The target was an integration host factor-like helix-two turn-helix domain-containing protein from Micrococcales.

Target sequence: MSLPALTAEQRQDAARAAVEARLRRAEVKQAVSEGRMSIGEVLAVARTDEAVAKLRVTTLLECLPGIGPVRAGRLVDELGIAPSRRLRGLGVHQSERLARRCAEGVR

Starting minibinder sequence: SKAEARKQARLIRQAEAKVKELERAFRKAKLTKKAKRKVQSLLRLLKKALRNMKESFKYKDTASFYDELEDHILAAIQIELVLEAAQ

Computed backbone of the complex, before any changes:
């Protein structure tokens, strides 16, 4: 399958939607970094919020205090989650394990 | 499958070609300082999505591969719109 051809209007609509989704993800990332949302709560929101569902697991983990790319990577490896996995791609058990592991405190 | 792997490899080559195309167009464009910074930021996103496509391909993570392809395409569209507006 090749990359699709789009009309000018379709391209502008897609660009607008992309900006809106990024703003929504930024809002959620900020909430996590400030302690206003837990990882478990973000996973729950992702079930019905398509913008949040596209957030990478590692990007979300890096919002936690003291968690950089190295620690986020080790955590997803520990849980058997592929490095580029997005929230929408997590199985139910992976989501539960991730939420539980983060609630125990990531060191 | 072998058919899916061949398709993803083809899409990676197309994405690589798109990066080169847009970098050439960016170098030739006469852009304001603001527009130049916007395209540079979008080019970083474009290349990041390509790297993530390759990683997803390596791990046979088909769902992630197509998510990254979508991000790659959207970044490309945004760059094209900026460059066209500078015409």
């Amino acid at each position: 399958m090749s990359l699709p051809a789009l009309t000018a209007e379709q391209r502008q609509d897609a660009a607008r939607a992309a900006v809106e989704a990024r703003l929504r993800r930024a809002e959620v990332k900020q909430a996590v970094s400030e302690g206003r949302m837990s990882i478990g709560e973000v996973l729950a929101v992702a079930r019905t919020d398509e913008a949040v569902a596209k957030l990478r697991v590692t990007t979300l983990l890096e919002c936690l205090p003291g968690i950089g790319p190295v620690r986020a990577g080790r955590l997803v490896d520990e849980l058997g989650i592929a490095p580029s996995r997005r929230l929408r791609g997590l199985g139910v058990h992976q989501s539960e394990r991730l939420a539980r592991r983060c609630a125990e405190g990531v060191r | 499958s072998k058919a899916e792997a061949r398709k993803q490899a083809r899409l990676i080559r197309q994405a690589e070609a798109k990066v080169k195309e847009l970098e050439r167009a960016f170098r030739k464009a006469k852009l304001t300082k603001k527009a130049k910074r916007k395209v540079q930021s979008l080019l970083r996103l474009l290349k990041k999505a390509l790297r993530n496509m390759k990683e997803s391909f390596k791990y046979k993570d088909t769902a992630s591969f197509y998510d990254e392809l979508e991000d790659h395409i959207l970044a490309a569209i945004q760059i094209e719109l900026v460059l066209e507006a500078a015409q």

All structures and effects on binding were computed rather than measured.

The first step made the substitution A15G in helix 1 of the binder, where Ala15 had no stable contact with the target. The A15G variant showed essentially unchanged predicted binding, so the starting design remained the running best. Gly15 made no stable contact either, which probably explains why losing the methyl group mattered little.

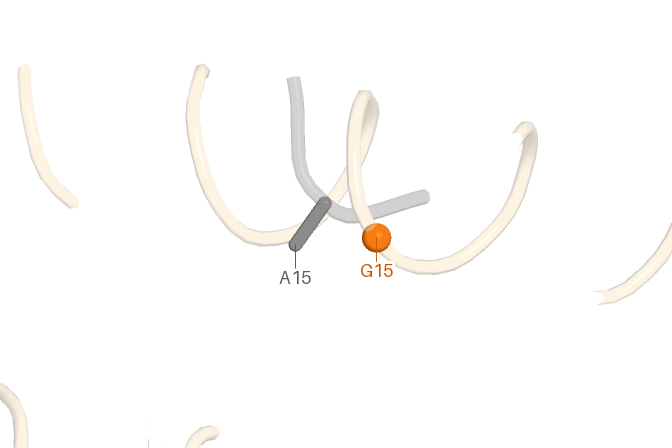
Close-up of A15G, with the old side chain in gray and the new residue in orange; target residues, blue in close-ups, are too distant to be drawn here. Only one of the repeated predictions is pictured each time, with dashes for its possible hydrogen bonds; only those that persist from model to model count as bonds in the text.

D61T replaced the binder's Asp61, a loop residue that formed a salt bridge with target Arg85. My guess from the prediction was that D61T greatly weakened binding, and it was dropped. The variant could not be placed reliably on the target. Neutral threonine cannot form a salt bridge, so the loop may have lost an anchor.

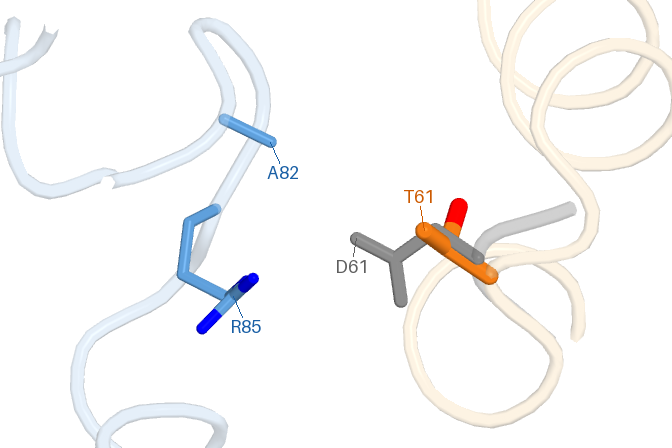
Close-up of D61T with target Ala82 and Arg85.

L11S changed Leu11 in binder helix 1, which rested against target Ser2. Predicted binding after L11S remained comparable, and the running best stood. Ser11 had no persistent target contact, while binder Glu70 gained a salt bridge with target Arg88. The leucine contact was probably minor, or the new pairing offset its loss.

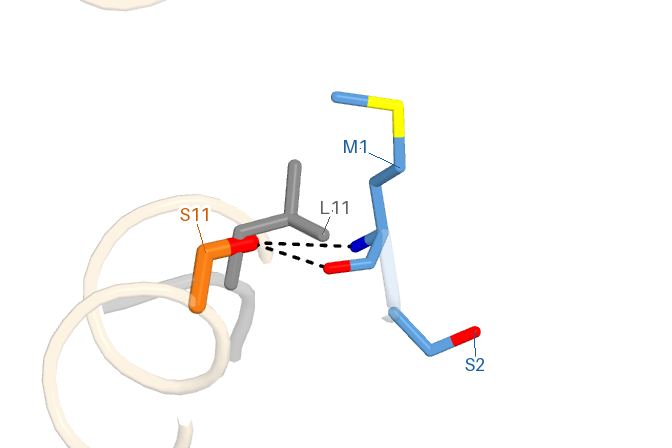
Close-up of L11S with target Met1 and Ser2.

L69F enlarged Leu69 in binder helix 3, a residue without a regular partner on the target. The variant showed about the same computed binding and was not kept. Phe69 reached target Met1 and Ser2, but chain ends are often mobile, and packing against this one may have been worth little.

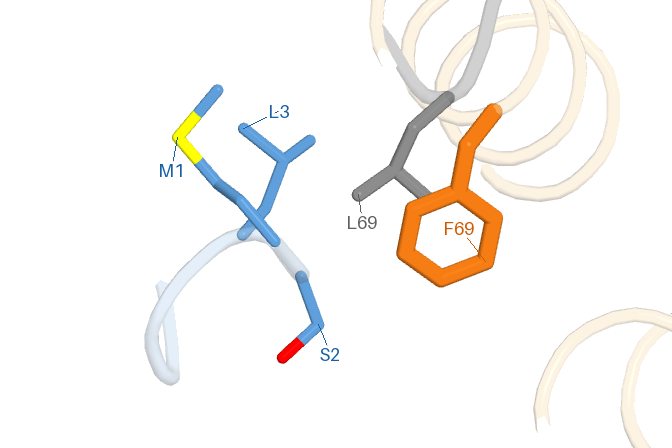
Close-up of L69F with target Met1, Ser2 and Leu3.

S56A removed the hydroxyl from Ser56 in binder helix 2, which only grazed target Ser84. My reading of the prediction was that S56A left binding about the same, so serine stayed. Ala56 brushed Ser84 just as lightly, suggesting that the hydroxyl had contributed little.

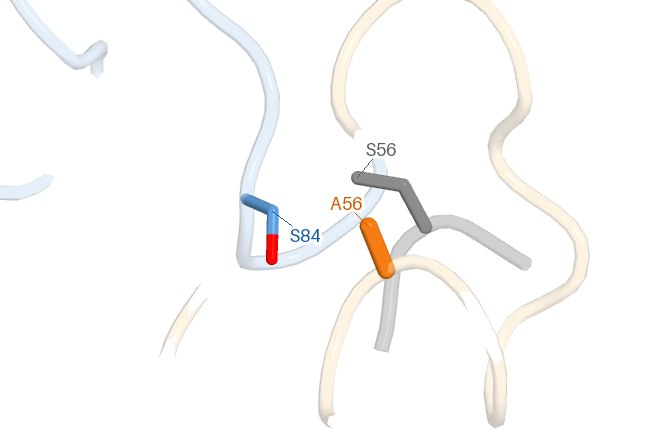
Close-up of S56A with target Ser84.

D67E lengthened Asp67 in binder helix 3, which lay against target Arg86 and formed a salt bridge with target Arg88. Modelled binding after D67E deteriorated, and aspartate was retained. No dependable bound arrangement emerged. Since the charge was conserved, the extra methylene may have carried the carboxylate out of its favorable position.

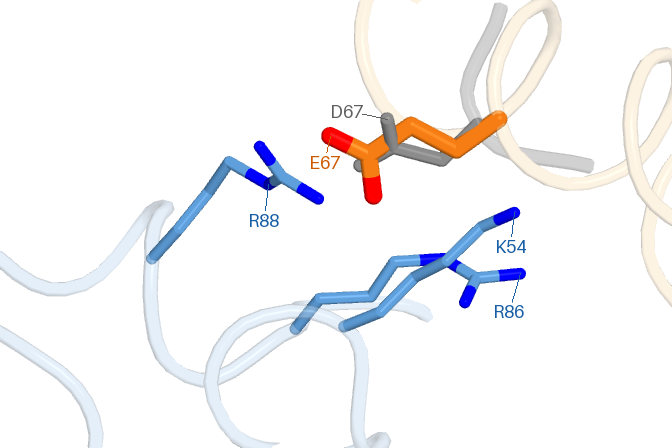
Close-up of D67E with target Lys54, Arg86 and Arg88.

E55L replaced Glu55 in binder helix 2, which leaned on target Pro83. The E55L variant showed greatly improved predicted binding and became the running best. Leu55 touched both Pro83 and Ser84 of the target. Nearby, binder Tyr59 reached target Ala82, and binder Asp61 gained packing and a hydrogen bond with target Ser84. A nonpolar side chain probably suited the proline ring better than a carboxylate did, letting this part of the binder settle against the target loop.

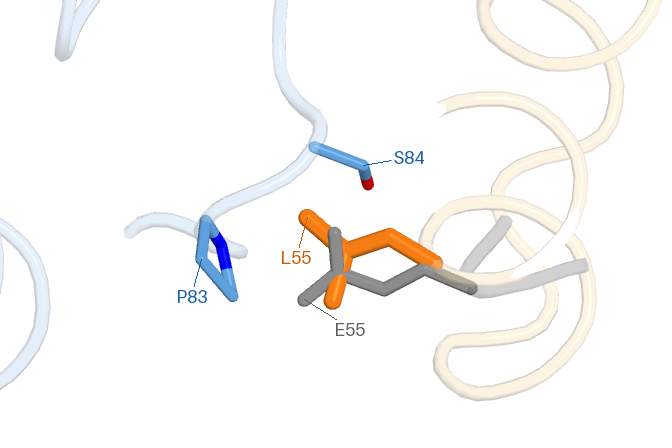
Close-up of E55L with target Pro83 and Ser84.

With Leu55 in place, E70G removed the side chain of Glu70 in binder helix 3, a salt-bridge partner of target Lys54. The prediction suggested that E70G weakened binding severely, and it was discarded. The resulting complex was too uncertain to interpret. Glycine both eliminates the charge and tends to destabilize helices, and either effect could have been responsible.

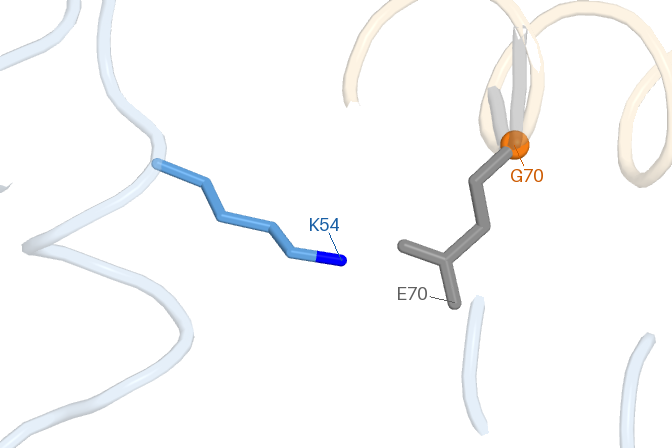
Close-up of E70G with target Lys54.

Y59L exchanged Tyr59 in binder helix 2, which covered target Ala82 and Pro83. Computed binding after Y59L deteriorated sharply, so tyrosine stayed. Leu59 touched only Pro83. Binder Leu55 lost its packing on target Ser84, binder Asp61 lost its hydrogen bond to that serine, and binder Asn52 parted from target Arg56. New salt bridges from binder Glu70 and Asp71 to target Arg88 and Arg56, respectively, did not compensate. The broad aromatic ring seemed to help seat the whole patch.

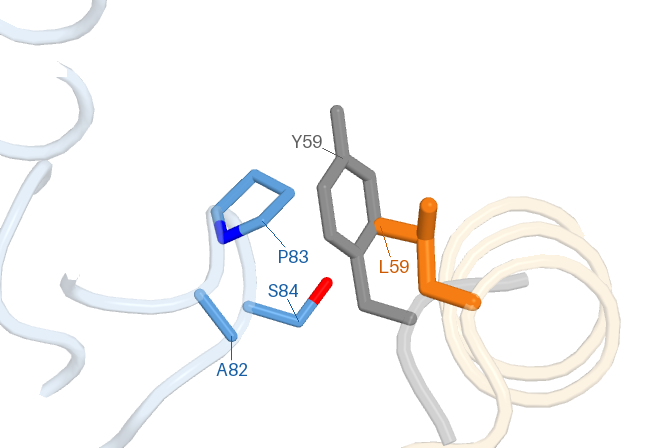
Close-up of Y59L with target Ala82, Pro83 and Ser84.

The next step, I73L, altered Ile73 in binder helix 3, which sat against target Leu3. The variant showed similar predicted binding and was not carried forward. Leu73 kept the same contact, so this spot apparently accepted either branching pattern in a hydrophobic side chain.

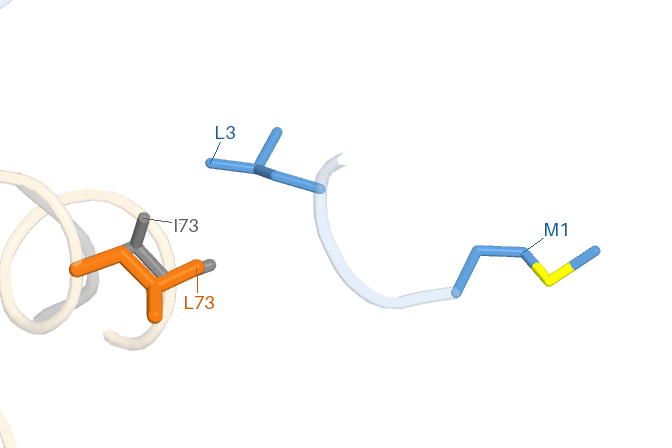
Close-up of I73L with target Met1 and Leu3.

D61S returned to the binder's loop, where Asp61 now touched and hydrogen-bonded to target Ser84 as well as pairing with target Arg85. My guess from the modelling was that D61S weakened binding greatly, and the running best stood. The variant had no trustworthy placement. As with threonine, a neutral hydroxyl seemed unable to stand in for the carboxylate.

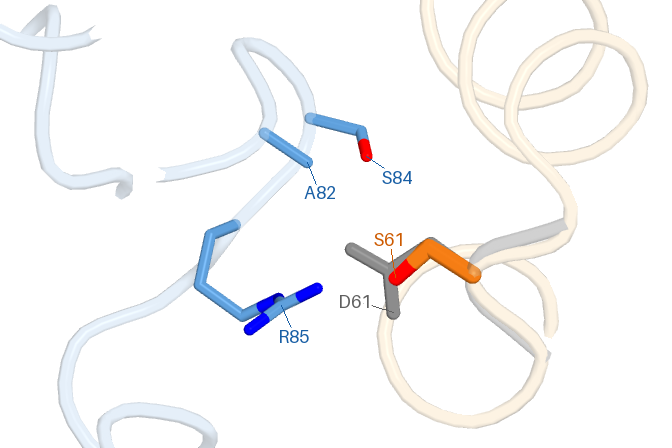
Close-up of D61S, laid onto the earlier design's pose, with target Ala82, Ser84 and Arg85.

N52D put a negative charge in binder helix 2, where Asn52 rested on target Arg56. Predicted binding after N52D deteriorated, and asparagine was kept. Asp52 preserved the packing and added a salt bridge with Arg56, but binder Ser64 lost contact with target Ser84. That loss, or the cost of stripping water from another carboxylate, may have outweighed the new bridge.

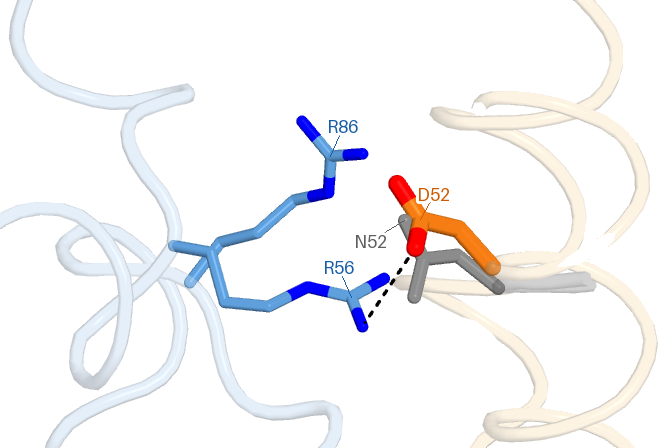
Close-up of N52D with target Arg56 and Arg86.

L45I reshaped Leu45 in binder helix 2, which lay against target Arg22. The L45I variant showed improved computed binding and became the running best, now carrying E55L+L45I. Ile45 still touched Arg22, and binder Lys48 gained packing against target Arg56 despite their like charges. Branching closer to the backbone may have adjusted how the helix sat, though the contacts gave only a partial explanation.

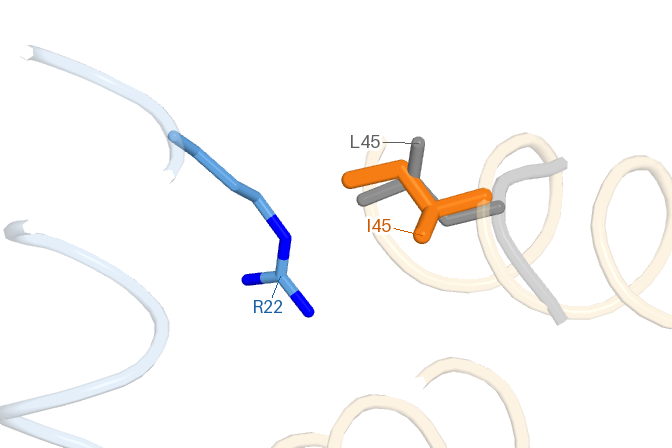
Close-up of L45I with target Arg22.

D67W replaced binder Asp67, which by then touched target Lys54 and Arg86 and kept its salt bridge with target Arg88. I took the prediction to mean that D67W weakened binding substantially, and it was dropped. Trp67 lay against both arginines without the salt bridge, and binder Lys48 lost its packing on target Arg56. Together with D67E, this suggested that the site favored a side chain both short and acidic.

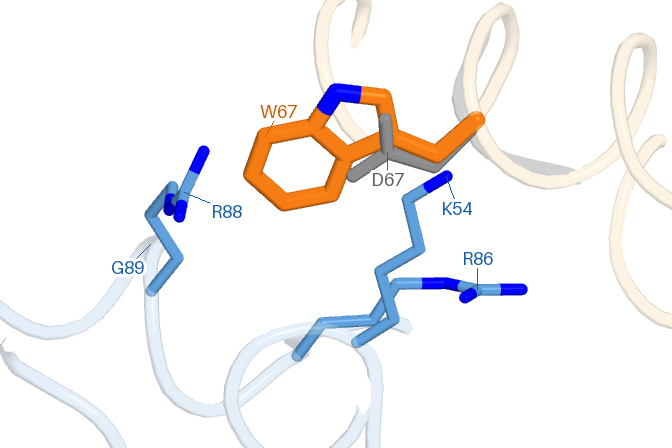
Close-up of D67W with target Lys54, Arg86, Arg88 and Gly89.

Q78Y changed Gln78 in binder helix 3, which touched target Ala15 and hydrogen-bonded to target Arg22. Modelled binding after Q78Y deteriorated greatly, leaving the running best as it was. No reliable binding mode was found. The rigid ring may have been too bulky for the space beside the target helix.

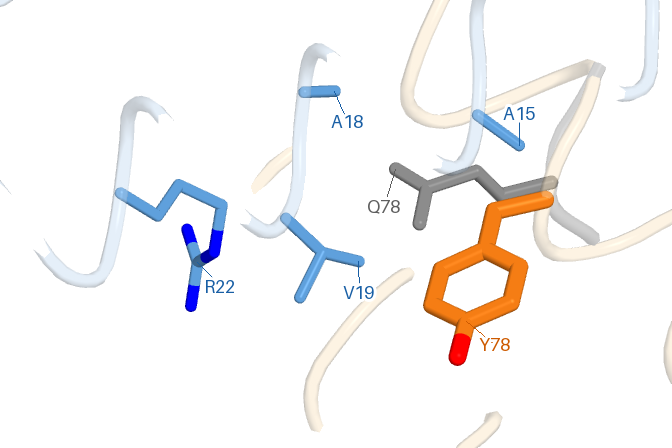
Close-up of Q78Y with target Ala15, Ala18, Val19 and Arg22.

L81I altered Leu81 in binder helix 3, which contacted target Arg11 and Gln12. The variant showed roughly unchanged predicted binding and was not adopted. Ile81 touched only Gln12, implying that packing on Arg11 from this position was not essential.

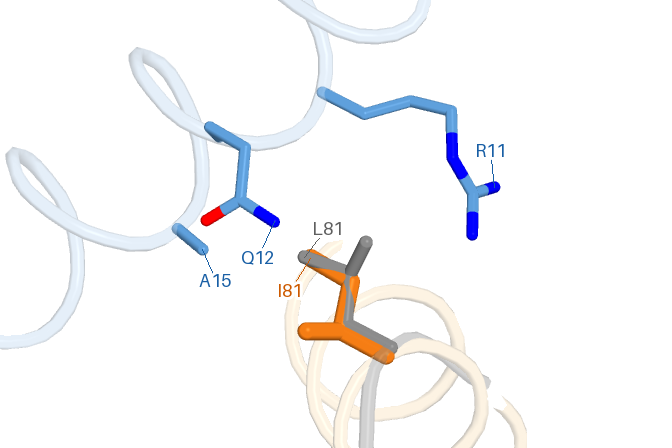
Close-up of L81I with target Arg11, Gln12 and Ala15.

L74R replaced Leu74 in binder helix 3, which nestled against target Ala14 and Ala18. My expectation from the modelling was that L74R weakened binding severely, so leucine stayed. Arg74 retained only the Ala18 contact. Binder Ser56 gained a hydrogen bond to target Ser84, while binder Asp61 lost its packing there. A long cation was probably a poor match for a small nonpolar patch on an already positive surface.

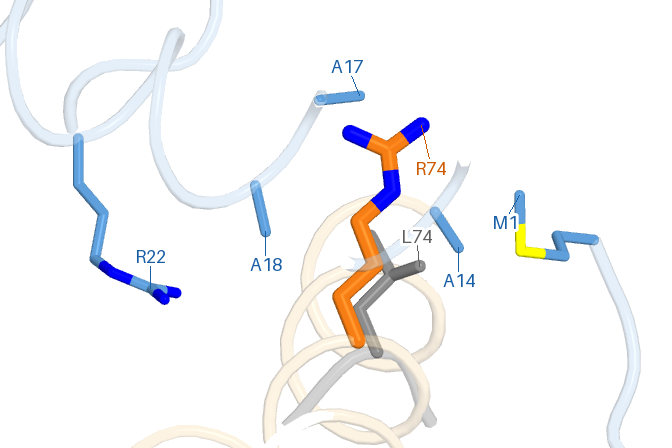
Close-up of L74R with target Met1, Ala14, Ala17, Ala18 and Arg22.

Q78E turned the amide of binder Gln78, still touching target Ala15 and hydrogen-bonded to target Arg22, into a carboxylate. Predicted binding after Q78E improved, and the variant became the running best. Glu78 kept the Ala15 contact and formed a salt bridge with Arg22. Unlike tyrosine, glutamate preserved the shape of glutamine, so it probably added attraction without disturbing the fit.

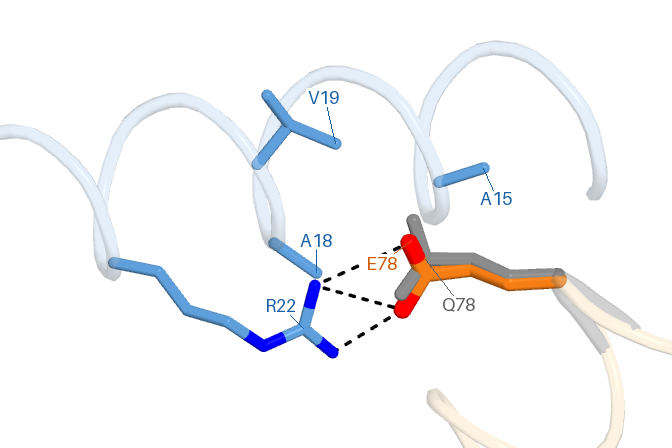
Close-up of Q78E with target Ala15, Ala18, Val19 and Arg22.

The best design overall carried L45I+E55L+Q78E. It was predicted to bind far better than the starting design, and its interface was modelled with confidence.

Final sequence: SKAEARKQARLIRQAEAKVKELERAFRKAKLTKKAKRKVQSLLRILKKALRNMKLSFKYKDTASFYDELEDHILAAIEIELVLEAAQ

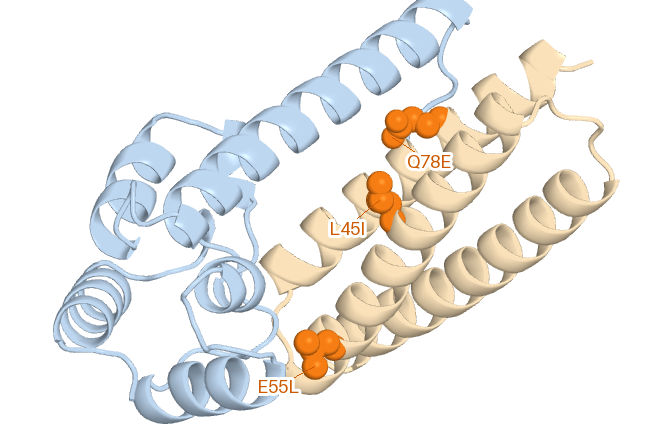
The whole final complex, with the target in pale blue, the binder in pale orange and the side chains of L45I+E55L+Q78E as orange spheres.

The predictions favored a binder that met this target's basic surface with well-placed acids. Binder Asp61 paired with target Arg85, binder Asp67 with target Arg88, binder Glu70 with target Lys54, and binder Glu78 with target Arg22. The binder's Glu68, Asp71, Glu80 and Glu84 also formed salt bridges, although no substitution tested them. Between the charges, the predictions favored fitted nonpolar packing: binder Leu55 and aromatic Tyr59 around target Pro83, binder Leu74 on target Ala14 and Ala18, and binder Ile45 against target Arg22.

The changes to avoid, by the same predictions, were removing the acid at binder position 61, 67 or 70, lengthening it at 67, trading the ring at 59 for leucine, and placing a cation at 74 or a bulky ring at 78. An extra salt bridge was no guarantee of a gain, as Asp52 in the binder showed, and the substitutions tried at binder positions 11, 15, 56, 69, 73 and 81 made little predicted difference.